Reshaping a nanobody against ribosomal protein eL8

A glutamine on the target's last helix sat in the middle of this site, touched by five nanobody residues from two loops. The target was the large ribosomal subunit protein eL8 from Nitrososphaerota, possibly just one domain of it. Every structure and binding effect described here was inferred by computation, and none was observed.

The target sequence: MGKAYYIKFETPPDLVSPILEALRVAATSGKVKKGTNEVTKAIERGSSKLIIIAEDVEPPEVVAHLPLLCEEQGAAFAFVPTRQDIGKSLGIDVVTAAAAILDAGDAQHIVDQVITSIEKIKGGSSAQ

The starting nanobody: QVQLQESGGGLVQAGGSLRLSCAASEHLVIIDAMGWFRQAPGKEREFVAAITWKGGDTYYADSVKGRFTISRDNAKRTQYLQMSSLKPEDTAVYYCAALLYDSGSFGEEEFDYWGQGTQVTVSS

This is the structural model for those sequences.
Amino acid sequence: MGKAYYIKFETPPDLVSPILEALRVAATSGKVKKGTNEVTKAIERGSSKLIIIAEDVEPPEVVAHLPLLCEEQGAAFAFVPTRQDIGKSLGIDVVTAAAAILDAGDAQHIVDQVITSIEKIKGGSSAQ
Amino acid sequence: QVQLQESGGGLVQAGGSLRLSCAASEHLVIIDAMGWFRQAPGKEREFVAAITWKGGDTYYADSVKGRFTISRDNAKRTQYLQMSSLKPEDTAVYYCAALLYDSGSFGEEEFDYWGQGTQVTVSS
């Protein structure tokens, strides 16, 4: 399956479960926002700890601005395979194209480790 | 929060053996590899061995090949360094280290978490 053009780097499969766990834990013990509009606002305000974007968004224009905005604002972001994964992690029955962790709550150590790994992936991808 | 705890260091005579252990706390949720470094007095910290967490592939510094064996037990979240045929030159503080993303390099700068170290002293 080809990747949509907004997917700036490959999130390792082993990182997907920690990302979704961080979202699930933050949804119950911290503060999260869901949906492209609320996520966009969080990035612009500089209030996000980690932005999570689904790789299966159609049409891709719904979320295509998010990676670019994150890079501009210095916000950490990562990709997960499906909108269903994001929705399930939030404890809701609807698919969700993007989510923002604003307060990680009990998941802060997970978020920190995810960001460390993502920074290495992006540095490795852009090096050479 | 994230902690790596070494154990098993001590004093041993040349030709002897020691087994080092390093346990990772539950807060370390991402592990691509673990390894050991050592630092002798007045020297730079140097790579000893590494093991990939899922595949179990092992890597060794030339100075320890054939004498040291690294292994891990994923269920116990623990890596081990079996040191045999020890020499006075192996005297050092041994550090456990964990790496969150394996880019194909095991340089010191690639490791994200470090233990406090355990002293190994090899006497004549």

Numbering runs sequentially along each chain and follows no antibody scheme. That glutamine was Gln113, and the binder's CDR1 and CDR3 loops met over it. CDR3 continued along the helix to the target's Lys120, while CDR2 reached Asp14 on a neighbouring helix. All replacements were in the binder, and each mutant was compared with the template, meaning the best design up to that point.

1. The first mutant changed isoleucine 30 to leucine and glutamate 110 to aspartate. In CDR1, the isoleucine had touched the target's Leu15, Pro18, Gln113 and Val114; in CDR3, the glutamate's backbone had hydrogen-bonded to Lys120. The mutant was predicted to bind better and became the template. Both positions kept their contacts, and binder Tyr101 gained one with Ser117. Leucine's different branching may have suited this largely nonpolar patch, though neither replacement was tested alone.

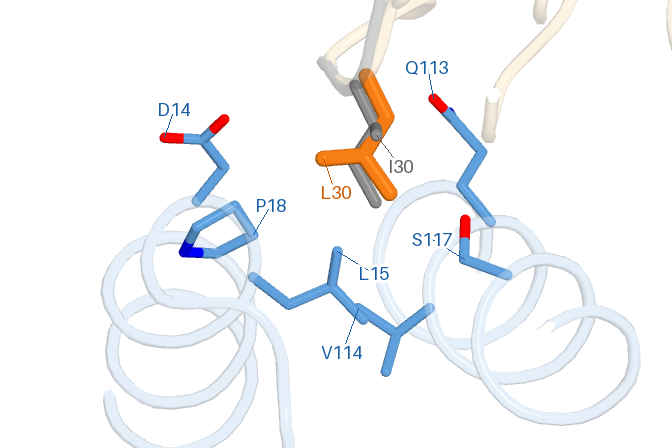
Isoleucine 30 to leucine near target Leu15, Pro18 and Gln113, with the old side chain gray, the new one orange and the target blue. Throughout, dashed lines are the polar contacts of just the one model drawn; the text goes by what most predictions agree on, which may be fewer bonds.

2. Next came leucine 30 to valine, tyrosine 101 to alanine and tyrosine 113 to phenylalanine. The leucine had covered the target's Leu15 patch, Tyr101 had lain against Ser117, Lys120 and Ile121, and Tyr113 against Gln113. By the score this mutant was far inferior, with no reliable binding pose. All three side chains shrank, and the lost ring at 101 probably cost the most surface.

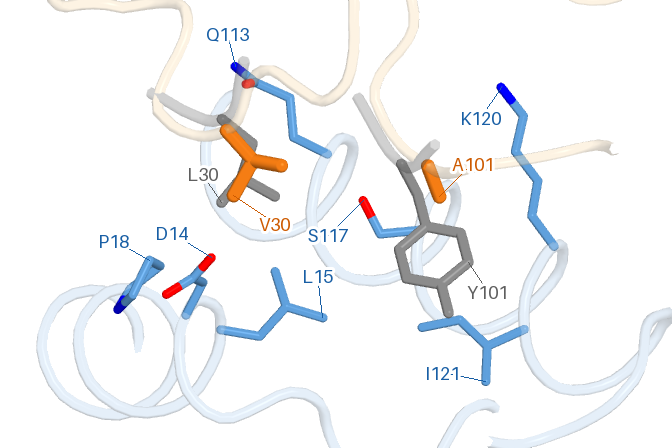
Leucine 30 to valine and tyrosine 101 to alanine, with target Leu15, Gln113, Lys120 and Ile121.

3. This mutant took histidine 27 to glutamine, leucine 100 to valine and serine 103 to arginine. The histidine had touched the target's His109 and Gln113, the leucine Gln113 and Thr116, and the serine nothing consistently. It was predicted to bind better, and all three replacements were carried forward. Gln27 kept the old contacts, Val100 added Ser117, and Arg103 leaned on Lys120 while hydrogen-bonding to the backbone of Gly124. Arginine's reach to the end of the helix plausibly helped, although the credit could not be divided.

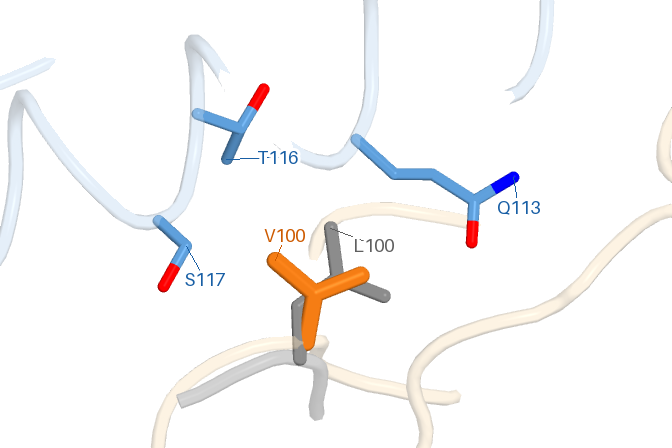
Leucine 100 to valine, with target Gln113, Thr116 and Ser117.

4. Arginine 103 to glutamine was paired with aspartate 112 to tryptophan. The arginine had reached the target's Lys120 and Gly124, while the aspartate had touched Thr116 and formed a salt bridge with Lys120. Predicted binding was far worse, and the complex could not be modelled with confidence. Trading the lysine's charge partner for a bulky neutral ring was a likely cause.

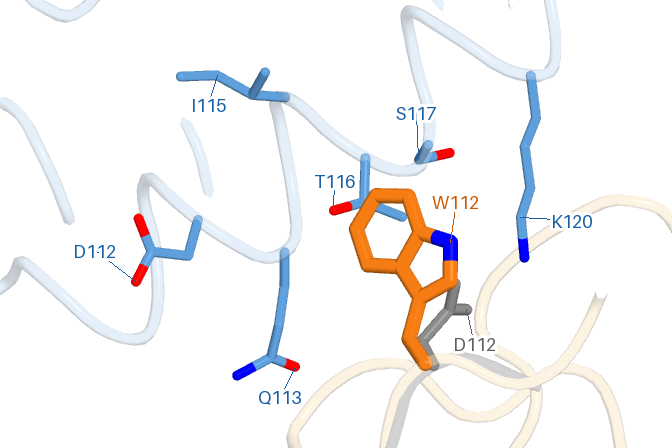
Aspartate 112 to tryptophan, overlaid on the template's pose near target Thr116 and Lys120.

5. Here the replacements were valine 100 to alanine and tyrosine 113 to asparagine. Both old residues had rested on the target's Gln113, the valine also on Thr116 and Ser117. The pair proved far inferior by the score, leaving the pose uncertain. Two smaller side chains presumably left the middle of the helix poorly covered.

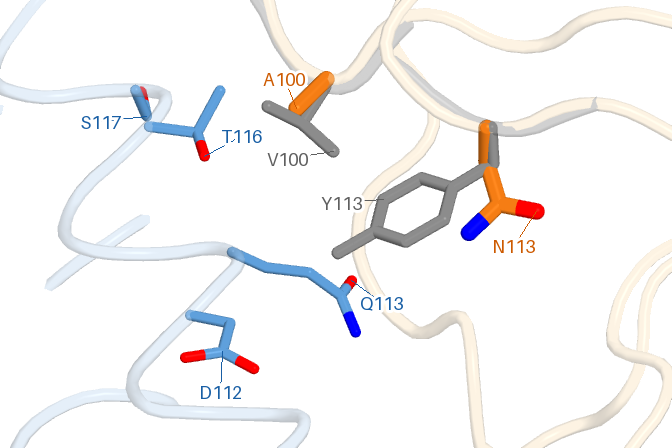
Valine 100 to alanine and tyrosine 113 to asparagine, overlaid on the template's pose near target Gln113 and Thr116.

6. In CDR1, the mutant changed glutamine 27 to tyrosine and leucine 28 to threonine. The glutamine had met the target's His109 and Gln113, whereas the leucine had only grazed Gln113. It was predicted to bind far worse, and no convincing complex emerged. Perhaps tyrosine was too large, or Leu28 helped shape the loop; the contacts did not settle it.

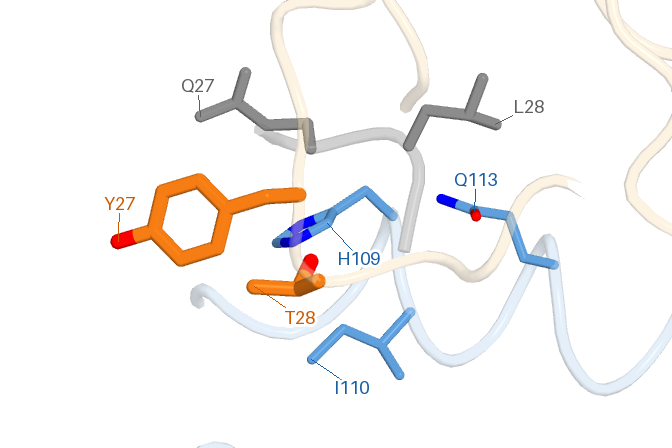
Glutamine 27 to tyrosine and leucine 28 to threonine, overlaid on the template's pose near target His109 and Gln113.

7. Glutamine 27 to histidine came with valine 29 to aspartate. The glutamine had lain on the target's His109 and the valine on Ile110, and both backbones had hydrogen-bonded to Gln113. The score made this mutant far inferior, without a dependable pose. Since earlier templates had accommodated histidine, suspicion fell on the aspartate, a charge facing a hydrophobic side chain.

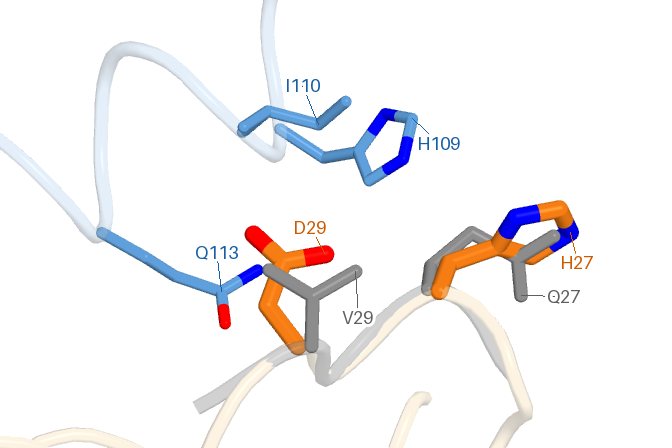
Valine 29 to aspartate and glutamine 27 to histidine, overlaid on the template's pose near target His109 and Ile110.

8. The next replacements were leucine 30 to phenylalanine, tyrosine 101 to lysine and tyrosine 113 to arginine. In this template the leucine touched the target's Leu15 and Gln113, Tyr101 spanned Ser117, Lys120 and Ile121, and Tyr113 met Gln113. Far worse binding was predicted, and the nanobody had no clear placement. The new lysine may have repelled Lys120, and phenylalanine may have crowded the space between the helices.

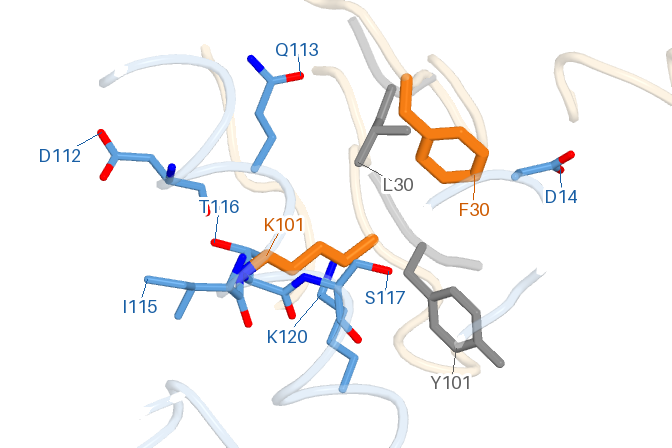
Leucine 30 to phenylalanine and tyrosine 101 to lysine, overlaid on the template's pose near target Gln113, Ser117 and Lys120.

9. All three loops changed, with leucine 28 to isoleucine, lysine 54 to glutamine and tyrosine 101 to glutamate. The leucine had brushed the target's Gln113, the lysine had formed a salt bridge with Asp14, and the tyrosine had covered Ser117, Lys120 and Ile121. This combination was far inferior by the score and gave no trustworthy pose. Any attraction between glutamate and Lys120 apparently could not offset the lost ring and salt bridge.

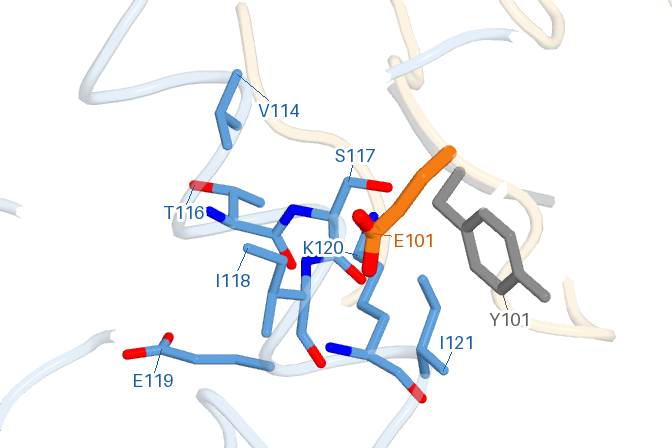
Tyrosine 101 to glutamate, overlaid on the template's pose near target Ser117, Lys120 and Ile121.

10. Another mutant combined valine 29 to glutamine, valine 100 to serine and arginine 103 to threonine. Val29 had packed against the target's Ile110, Val100 against Gln113, Thr116 and Ser117, and the arginine had extended to Gly124. It was predicted to bind far worse, with its position unresolved. Making both valines polar probably weakened the packing, and threonine lacked arginine's length.

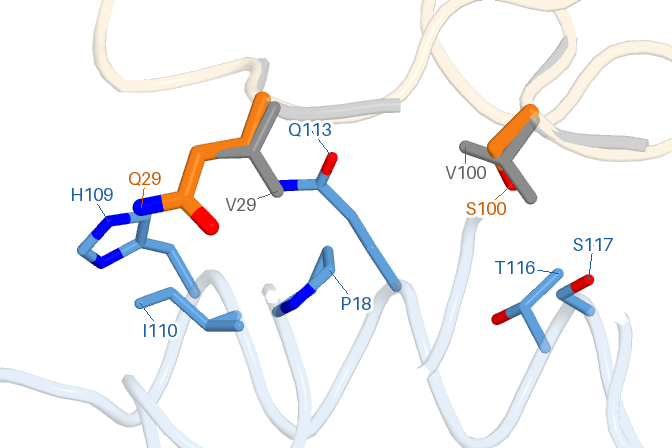
Valine 100 to serine and valine 29 to glutamine, overlaid on the template's pose near target Ile110, Gln113 and Thr116.

11. Valine 29 to aspartate returned, alongside tyrosine 101 to tryptophan and arginine 103 to serine. The valine had touched the target's Ile110, the tyrosine Ser117, Lys120 and Ile121, and the arginine Lys120 and Gly124. The result was far inferior by the score, and no credible pose was found. Earlier templates had managed with serine, so the aspartate or the larger ring seemed the likelier problem.

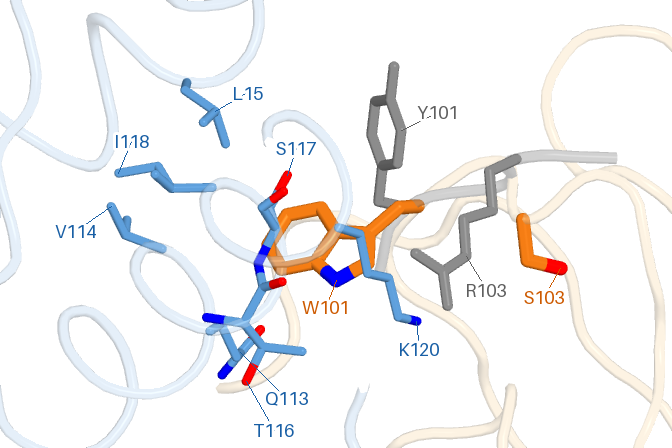
Tyrosine 101 to tryptophan and arginine 103 to serine, overlaid on the template's pose near target Ser117 and Lys120.

12. Within CDR3, the replacements were leucine 99 to isoleucine and aspartate 110 to glutamate. The leucine had scarcely reached the target's Lys120, to which the aspartate's backbone had hydrogen-bonded. This mutant was predicted to bind better and took over as the template. Both positions behaved as before, but Tyr101 gained a hydrogen bond from its backbone to Lys120, Arg103 gained one to that lysine's backbone, and Val100 lost touch with Ser117. The loop may have settled more closely around the lysine.

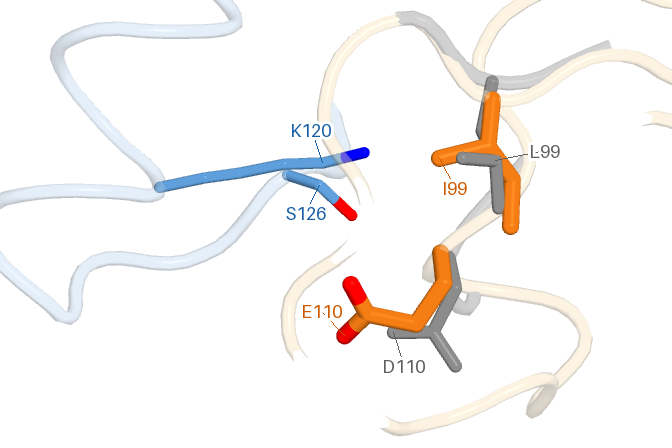
Aspartate 110 to glutamate and leucine 99 to isoleucine, with target Lys120 and Ser126.

13. Then came glutamine 27 to valine, arginine 103 to tyrosine and aspartate 112 to histidine. The glutamine had touched the target's His109, the arginine had bonded to the backbones of Lys120 and Gly124, and the aspartate had paired with Lys120. By the score the mutant was far inferior, and its pose was unreliable. Removing two of the lysine's partners together was a plausible reason.

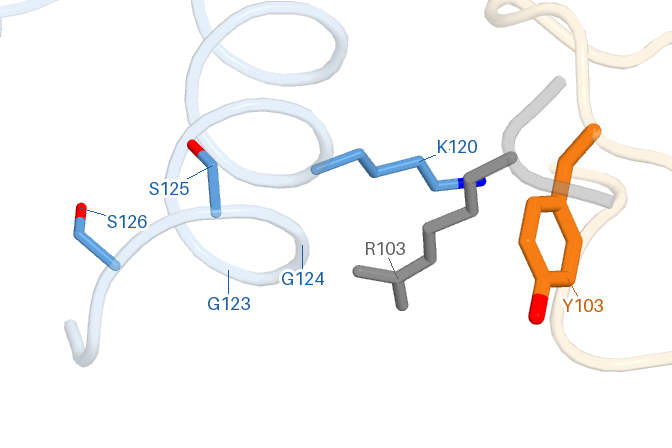
Arginine 103 to tyrosine, with target Lys120, Gly124 and Ser126.

14. Leucine 28 to glutamine was tried with valine 29 to leucine. The old leucine had made only glancing contact with the target's Gln113, and the valine had sat against Ile110. The pair was predicted to bind far worse, yielding no well-defined complex. Position 29 stayed hydrophobic, so either its size mattered or the loop depended on Leu28.

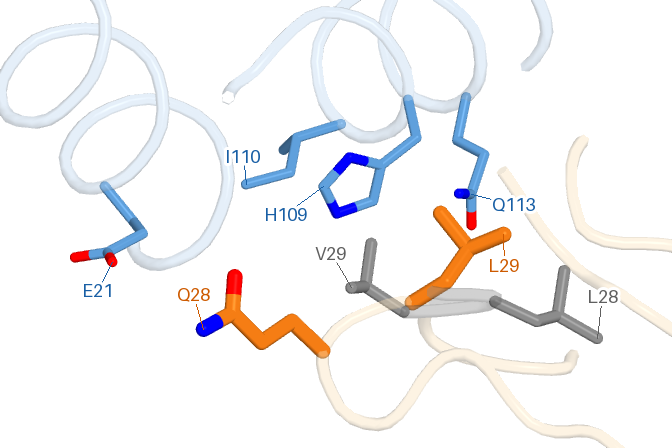
Leucine 28 to glutamine and valine 29 to leucine, overlaid on the template's pose near target Ile110 and Gln113.

15. This mutant changed leucine 30 to tyrosine and aspartate 112 to glutamate. The leucine had contacted the target's Leu15 and Gln113, and the aspartate Thr116 and Lys120. It came out far inferior by the score, with no secure placement. The negative charge remained, which suggested a problem of fit from the ring at 30, the longer acid, or both.

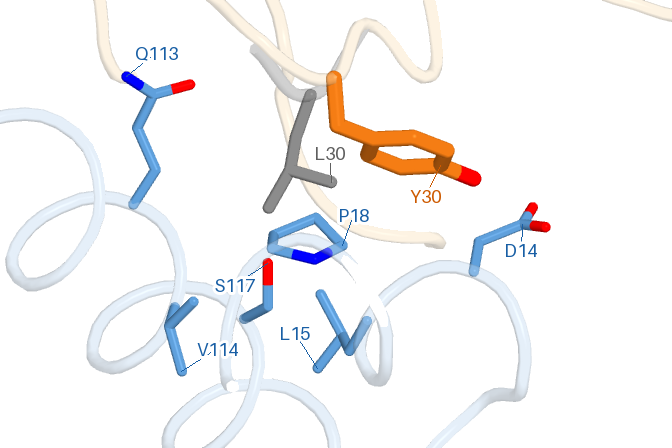
Leucine 30 to tyrosine, overlaid on the template's pose near target Leu15, Pro18 and Gln113.

16. Glutamine 27 to histidine now accompanied lysine 54 to leucine. The glutamine had rested on the target's His109, and the lysine had paired with Asp14. The prediction was for far worse binding, with the pose in doubt. Histidine had served at 27 before, making the lost salt bridge the stronger suspect.

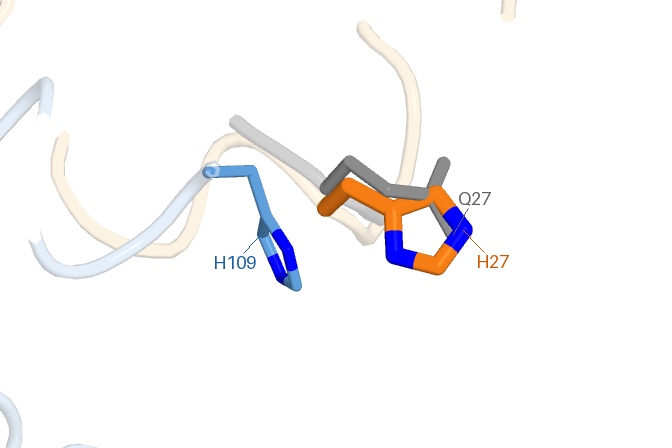
Glutamine 27 to histidine, overlaid on the template's pose beside target His109.

17. Valine 100 to threonine was joined by aspartate 112 to threonine. The valine had touched the target's Gln113 and Thr116, and the aspartate Thr116 and Lys120. This mutant was far inferior by the score and could not be placed reliably. Threonine resembles valine in shape, so its added polarity or the missing charge at 112 probably mattered.

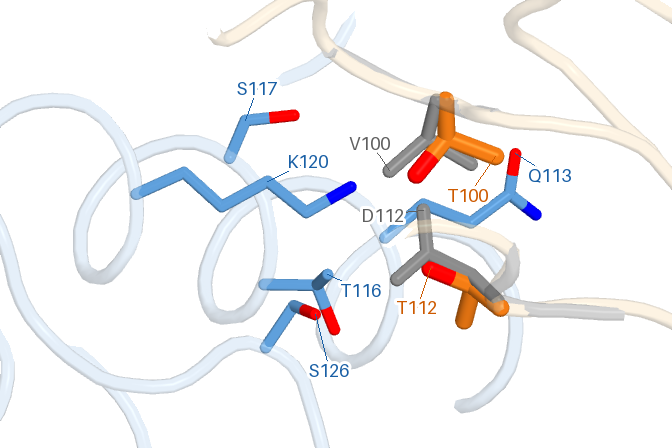
Valine 100 to threonine and aspartate 112 to threonine, overlaid on the template's pose near target Thr116 and Lys120.

The best design was mutant 12, predicted to bind far better than the starting nanobody, with a confidently modelled interface. It carried Gln27, Leu30, Ile99, Val100 and Arg103, with glutamate restored at 110. The backbone of its Glu109 also hydrogen-bonded to the target's Ser126.

The final sequence: QVQLQESGGGLVQAGGSLRLSCAASEQLVLIDAMGWFRQAPGKEREFVAAITWKGGDTYYADSVKGRFTISRDNAKRTQYLQMSSLKPEDTAVYYCAAIVYDRGSFGEEEFDYWGQGTQVTVSS

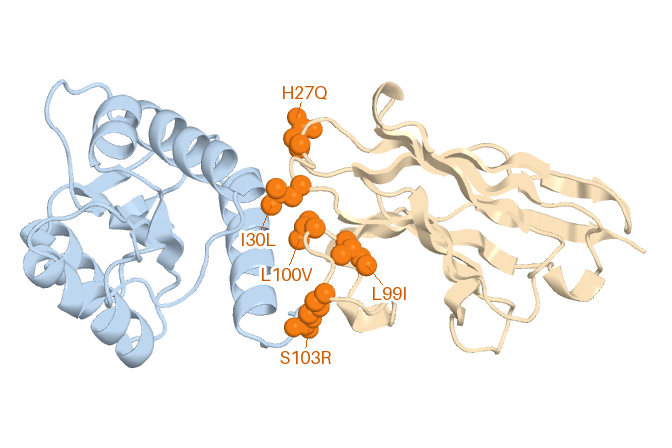
The whole final complex, with the target pale blue, the binder pale orange and side chains that differ from the start as orange spheres.

What did this target want? Because replacements always came in groups, the lessons for single positions remained inferences. Around the target's Gln113, the predictions favored backbone hydrogen bonds from binder positions 27, 29 and 30, with glutamine or histidine at 27, valine at 29 against Ile110 and leucine at 30 against Leu15. Along the helix they favored a compact hydrophobic residue at 100 and tyrosines at 101 and 113. At the ends of the site they favored Lys54 opposite the target's Asp14, binder Asp112 opposite Lys120, and Arg103 reaching the backbone at the helix end.

The predictions argued against breaking either salt bridge, putting polar side chains at 29 or 100, placing rings at 30, or replacing either tyrosine. Even Leu28, with so little contact, seemed best left alone.